Mutating a minibinder against a DUF6762 family protein

The target is a DUF6762 family protein from Clostridiaceae, possibly a single domain of it. Its site combines a set of strands with neighbouring loops rich in acidic residues. The binder is a helical miniprotein of 69 residues.

Target sequence: MMEETTVILMERNKETGYLEKEINSYTLQENGNLVDGIYLVKENDTEIIHLKLTTDRDVEDSEFDAIYDNYNGEEFGEMITSIEEVDDTYNPTWEVVFPFIENRDIFQNKLQEVLNKHKEILDESEKITAEA

Starting binder: QLTREEARRREDEERAEELLHIWSNNPELYERVEENKGRIVLPSLRNPEVAERAAERYRERRRRERERQ

Backbone model:
């Protein structure tokens, strides 16, 4: 079952906070299980993606803080506009922000690249955490 | 600030509410997801208990709507 996953991109209504309008669907070839949420918001004539990324397992209490501490989000470079830790989650979770791309194939490739980079950063963080 | 256990419970309820809202506003999407179980993933669908709770609520709402028509 499944390295390939389909992700549905919804637009979030800023006034209600609800995900209301389907924008597109995208097929991810790998690492789709790391997606915790994705949505689009419209801001000042631009369309901005919010993508929540997490772990592929339930982490232990003893490693929760260390995974955050060792996660080097700067490695995303210019792939994203910003990254922040999400408060009050069961597993470590990050929210990355970047511009939407209307071309389906280009945006799908961008999503895959962001997911693959997250996996690399997460794997290194987990490795460092385990060696401590 | 929540404990991790409290956060999971909140996450589950929020995901169930989100799914119910999505299905209610997008009934054709609900049908597409149901027809393609296992191949279409919304992040909120990953927990099968949460997904089934939301689906049950949606189907009941839909049933009541049909009875009024």
């Amino acid at each position: 079952m499944m390295e390939e996953t389909t992700v549905i991109l919804m637009e979030r209504n800023k006034e209600t906070g609800y995900l209301e309008k389907e924008i597109n669907s995208y097929t991810l070839q790998e690492n789709g299980n790391l997606v915790d949420g994705i949505y689009l918001v419209k801001e000042n004539d631009t369309e901005i993606i919010h993508l929540k990324l997490t772990t592929d397992r339930d982490v232990e209490d003893s490693e929760f803080d260390a995974i955050y501490d060792n996660y080097n989000g700067e490695e995303f470079g210019e792939m994203i506009t910003s990254i922040e830790e999400v408060d009050d989650t069961y597993n470590p979770t990050w929210e990355v922000v970047f511009p939407f791309i209307e071309n389906r194939d280009i945006f799908q490739n961008k999503l895959q690249e962001v997911l693959n980079k997250h996996k690399e950063i997460l794997d290194e963080s987990e490795k460092i955490t385990a060696e401590a | 600030q929540l404990t991790r256990e409290e956060a999971r419970r909140r996450e589950d309820e929020e995901r169930a509410e989100e799914l119910l809202h999505i299905w209610s506003n997008n009934p054709e999407l609900y049908e597409r997801v149901e027809e393609n179980k296992g191949r279409i993933v919304l992040p909120s669908l990953r927990n099968p208990e949460v997904a089934e709770r939301a689906a049950e609520r949606y189907r009941e709402r839909r049933r009541r709507e049909r009875e009024r028509q």

At the start, the binder's first helix runs from target D61 and Y90 toward target Y18 and L19, and binder loop 39–46 lies along the strand carrying target T6 and I8. All structures and outcomes here are computed, with each mutation's effect inferred from how a structure predictor rates the interface.

Step 1. Given R4Y+P43H+R46H, the model expects greatly diminished binding. Binder R4, in the first helix, forms a salt bridge with target D61, hydrogen-bonds to the backbone of target V59 and Y90, and packs against target F64 and Y90. Tyrosine only grazes that Y90. In the loop, H43 trades target V35, D36 and G37 for L19, and H46 trades target N33 and V35 for D36. Losing the arginine network is a plausible cause, though not an isolated one.

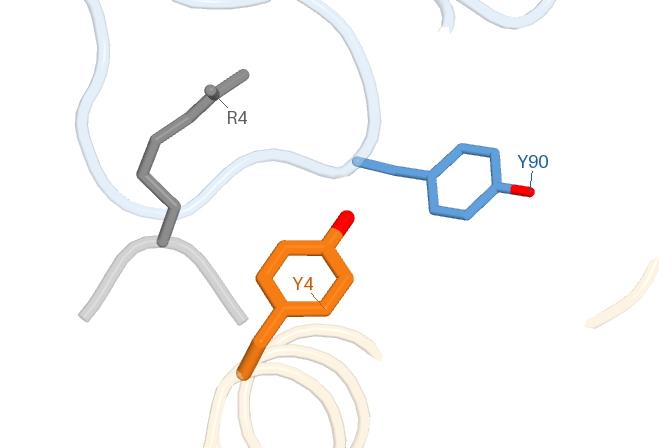
R4Y near target Y90, with the old binder laid onto the new pose, the old side chain gray, the new one orange and target residues blue. The close-ups each come from a single predicted structure, whose polar contacts are dashed; the text goes by what most predictions agree on, which may be fewer bonds.

Step 2. Under R10I+R32G+V41E, predicted affinity moves sharply downward. Binder position 10 loses its hydrogen bond to the backbone of target D88, and position 32, in the second helix, loses its salt bridge with target E22. Binder V41 pairs backbones with target T6 and packs against target T5, whereas glutamate hardly reaches the strand. Binder E28 also ends up near target E22, suggesting charge repulsion.

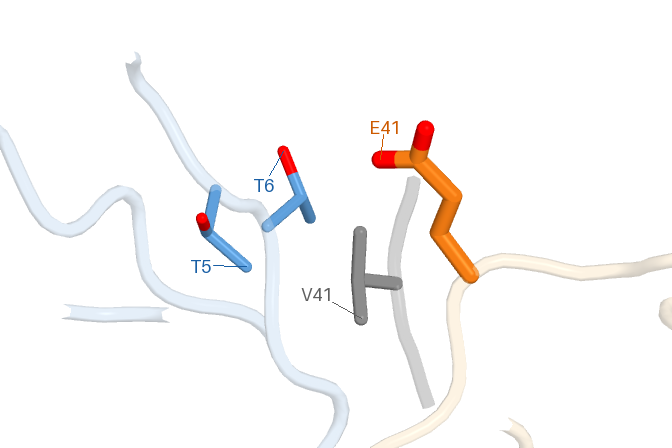
V41E with target T5 and T6.

Step 3. In the N26G+R32Y+R46E variant, the modelled hold on the target is far weaker. The model cannot place this binder reliably, so only the old contacts are known: binder N26 bonds to the backbone of target E20, R32 to target E22, and R46 to the backbone of target N33 and V35. Removing positive charge and adding negative charge probably suits this acidic surface poorly.

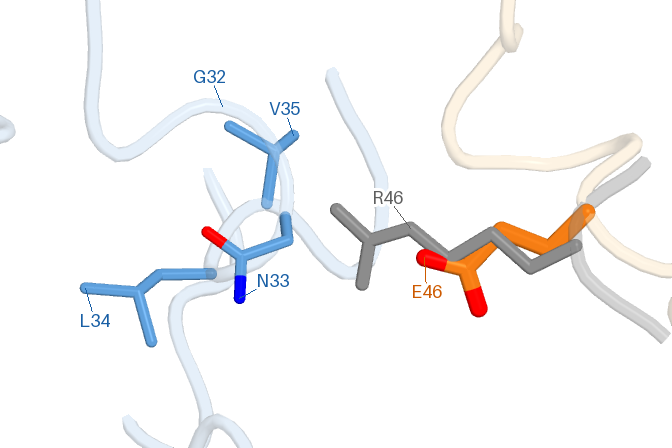
R46E with target G32, N33, L34 and V35.

Step 4. Following E11M+I22V+L42M, the predicted complex is about equally stable, and the starting design is kept. Binder V22 still packs against target M10 and L19, and M42 against target I8, so these hydrophobic swaps preserve their partners. Binder E11's hydrogen bond to the backbone of target Y90 disappears, as does R10's to target D88, suggesting that neither is essential.

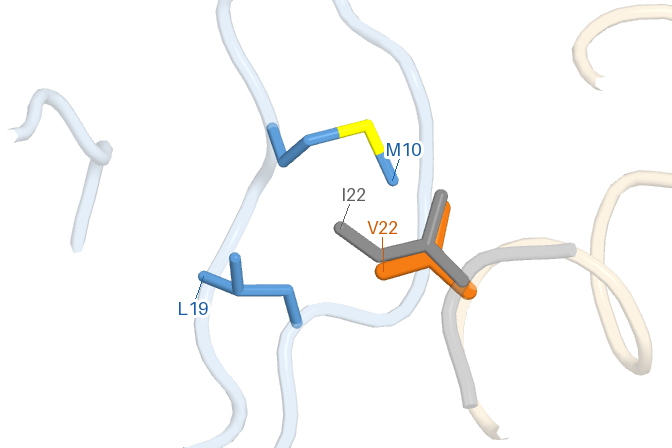
I22V with target M10 and L19.

Step 5. The computed grip of the Q1D+A7V+N25S variant neither tightens nor loosens appreciably. In the first helix, binder position 7 shifts from target D88 and T89 to T89 and Y90, and S25 settles against target E20, which asparagine only skims. Binder D1 and L2 both let go of target D88. Gains and losses may cancel, and nothing is carried forward.

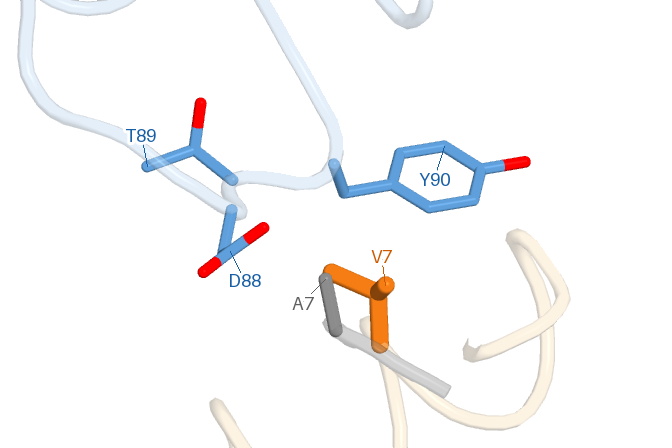
A7V with target D88, T89 and Y90.

Step 6. If the binder is given R4Q+I22A+R46I, it will likely bind much worse. No dependable pose emerges. Glutamine cannot reproduce binder R4's salt bridge, alanine offers less bulk to target M10 and L19, and isoleucine lacks R46's side-chain hydrogen-bond donors. Any of these could contribute.

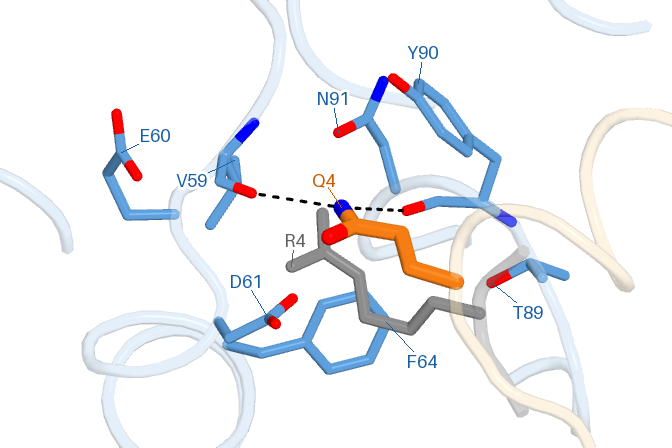
R4Q with target V59, E60, D61, F64, T89, Y90 and N91.

Step 7. Given H21D+R46S, the model expects diminished binding. Binder H21, in the first helix, packs against target Y18, while aspartate scarcely meets that ring and brings negative charge near target E20. Serine at binder position 46 loses the hydrogen bonds to target N33 and V35, presumably for lack of reach.

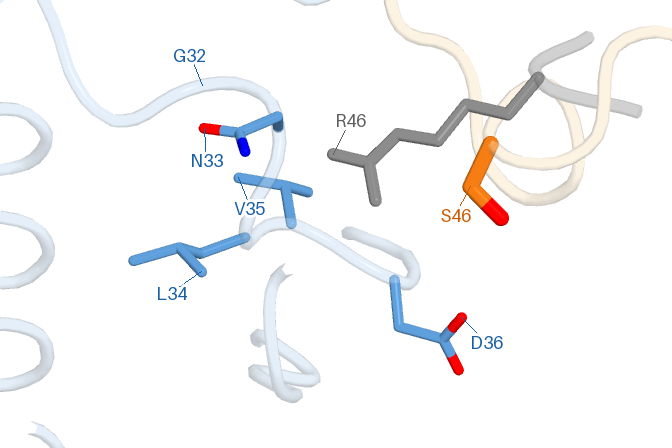
R46S with target G32, N33, L34, V35 and D36.

Step 8. Under E5Q+R10Q+E18P, predicted affinity falls steeply. Binder position 5 stays marginal beside target Y90, and Q10 loses the bond to target D88. Binder P18 gives up glutamate's packing against target L19. Proline cannot donate a backbone hydrogen bond, so disruption of the first helix is a reasonable suspect.

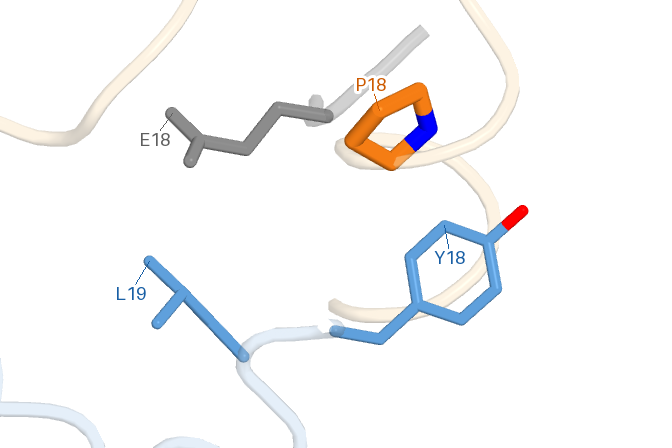
E18P with target Y18 and L19.

Step 9. In the R4H+L42V variant, the modelled hold is much weaker. Binder V42 keeps its contact with target I8. Binder H4 still hydrogen-bonds to target D61 and Y90, but loses the salt bridge and the contacts with target V59 and F64. Together with the tyrosine and glutamine variants, this suggests that arginine's length and charge matter here, although position 4 never changes alone.

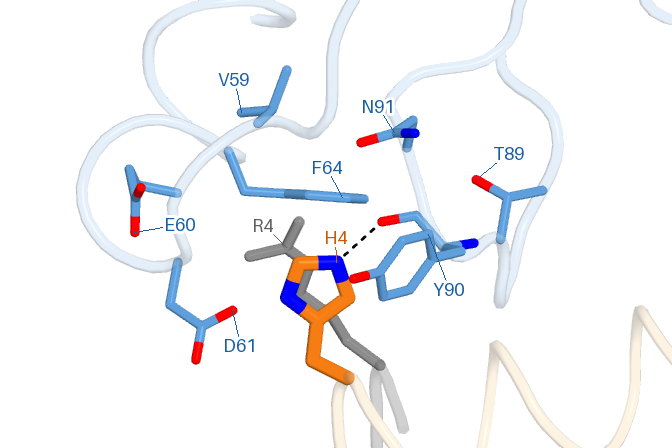
R4H with target V59, E60, D61, F64, T89, Y90 and N91.

Step 10. Following R15Y+R32Y+R39Y, the predicted complex is less stable. Binder position 15, in the first helix, loses its salt bridge with target D36, and position 32 loses its own with target E22. In the loop, Y39 no longer pairs backbones with target T6. Neutral rings seem a poor exchange for positive charges here.

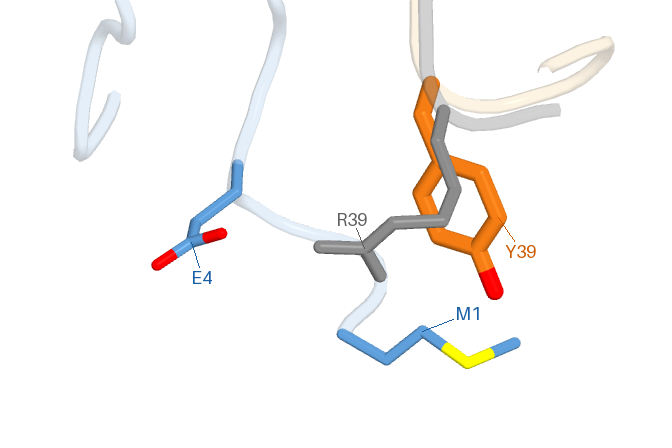
R39Y with target M1 and E4.

Step 11. The computed grip of the A16I+R39K+N47R variant tightens, making it the best design so far, and all three mutations carry forward. Binder K39 retains the positive charge and the backbone pairing with target T6. Positions 16 and 47 make no lasting target contact before or after, though binder R46 gains a hydrogen bond to the backbone of target T55. Extra positive charge may help, but the contacts do not single out a mutation.

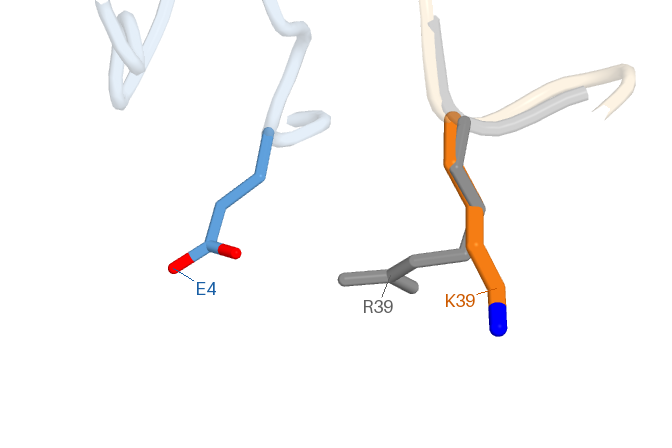
R39K with target E4.

Step 12. If the best design so far is given E18M+I40V, it will likely bind about the same, so neither mutation is kept. Binder M18 preserves the packing against target L19 and adds target Y18, consistent with proline's earlier trouble being one of backbone shape. In the loop, V40 meets target I8 as isoleucine does.

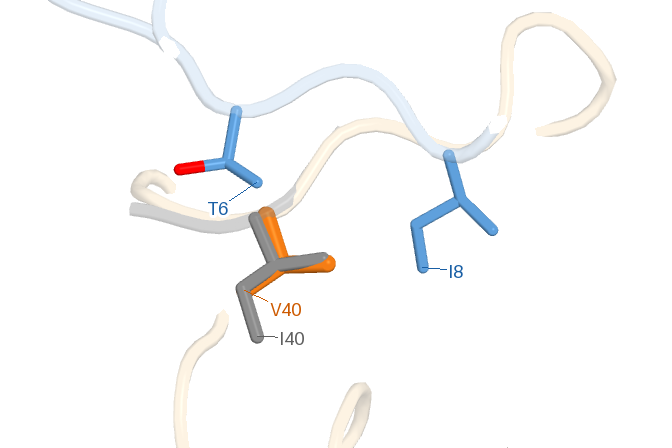
I40V with target T6 and I8.

Step 13. Given I40V+R66G, the model expects essentially unaltered binding, and the step 11 design stays. The smaller valine again maintains the contact with target I8. Binder position 66, in the third helix, has no persistent target contact as either residue.

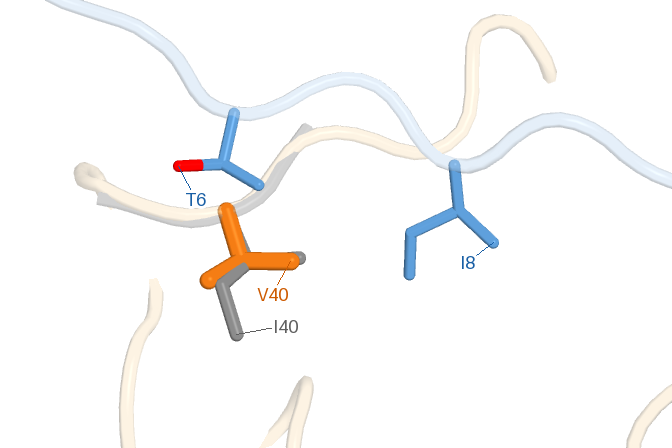
I40V beside target T6 and I8.

Step 14. Under V41R+R46G, predicted affinity barely moves, and the pair is not adopted. Binder G46 loses arginine's salt bridge with target D36 and its bonds to target N33 and T55, and binder R15's salt bridge goes too. Binder R41 keeps the backbone pairing with target T6 and adds a salt bridge with target E3, which may compensate. Arginine at position 46 is thus not indispensable in every setting.

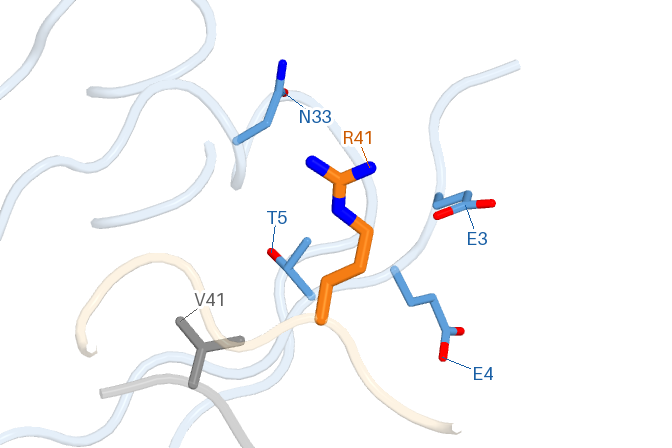
V41R with target E3, E4, T5 and N33, the old binder laid onto the new pose.

Step 15. In the N25V+S44G variant, the modelled hold is stronger, and both mutations join the best design so far. Binder position 25 only brushes target E20 before and after, and loop position 44 has no stable contact. The differences lie nearby: binder V41 leaves target T5, packs against target V7 and V35, and adds backbone pairing with target I8, while binder P43 leaves target D36 and G37. Glycine may let the loop settle along the strand, but its effect is not isolated, and the I8 pairing also appears in the poorly rated steps 1 and 8.

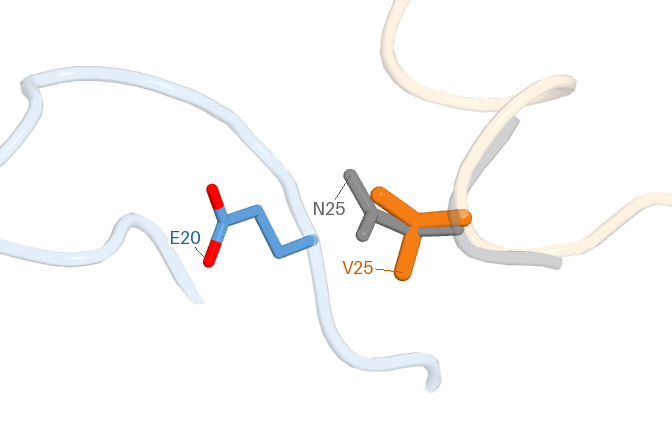
N25V with target E20.

Step 16. Following Q1H+I40V, the predicted complex is less stable, and the step 15 design stays. Binder position 1 remains on the fringe of target D88. Binder V40 keeps target I8 but loses isoleucine's contact with target T6. Since valine is tolerated in steps 12 and 13, either the rearranged loop needs the larger side chain or the histidine carries a cost.

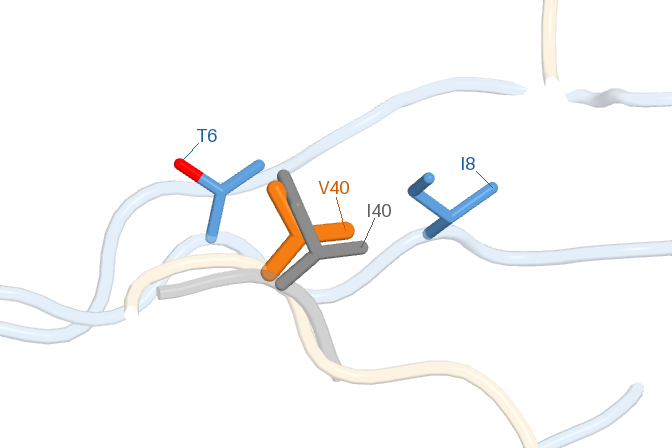
I40V near target T6 and I8.

The overall best design carries A16I+N25V+R39K+S44G+N47R. Its interface is confidently modelled, and it is predicted to bind far better than the start.

Final binder: QLTREEARRREDEERIEELLHIWSVNPELYERVEENKGKIVLPGLRRPEVAERAAERYRERRRRERERQ

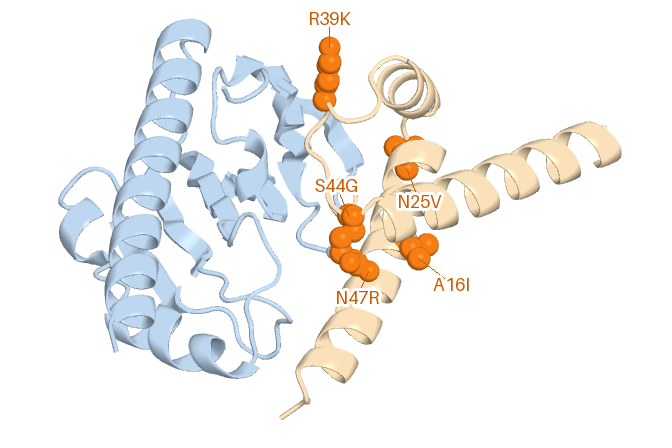
The final complex, with the target pale blue, the binder pale orange and side chains that differ from the start as orange spheres.

The predictions favor positive side chains facing this target's acidic residues, most consistently binder R4 at target D61 and binder R32 at target E22. Binder R8 meets target D58, and R15 and R46 meet target D36, though that pair of salt bridges can be lost when R41 is present. They also favor hydrophobic residues at binder positions 22, 29, 40 and 42 over target I8, M10 and L19, histidine at 21 against target Y18, and backbone pairing from positions 39 and 41 to target T6 and I8. The favored design has isoleucine at 40 and glycine at 44.

Variants fare worse in the model when they replace R4 or R32, put proline at 18, or place acidic residues at 21, 41 or 46. Because the mutations always come in groups, each of these preferences remains an inference.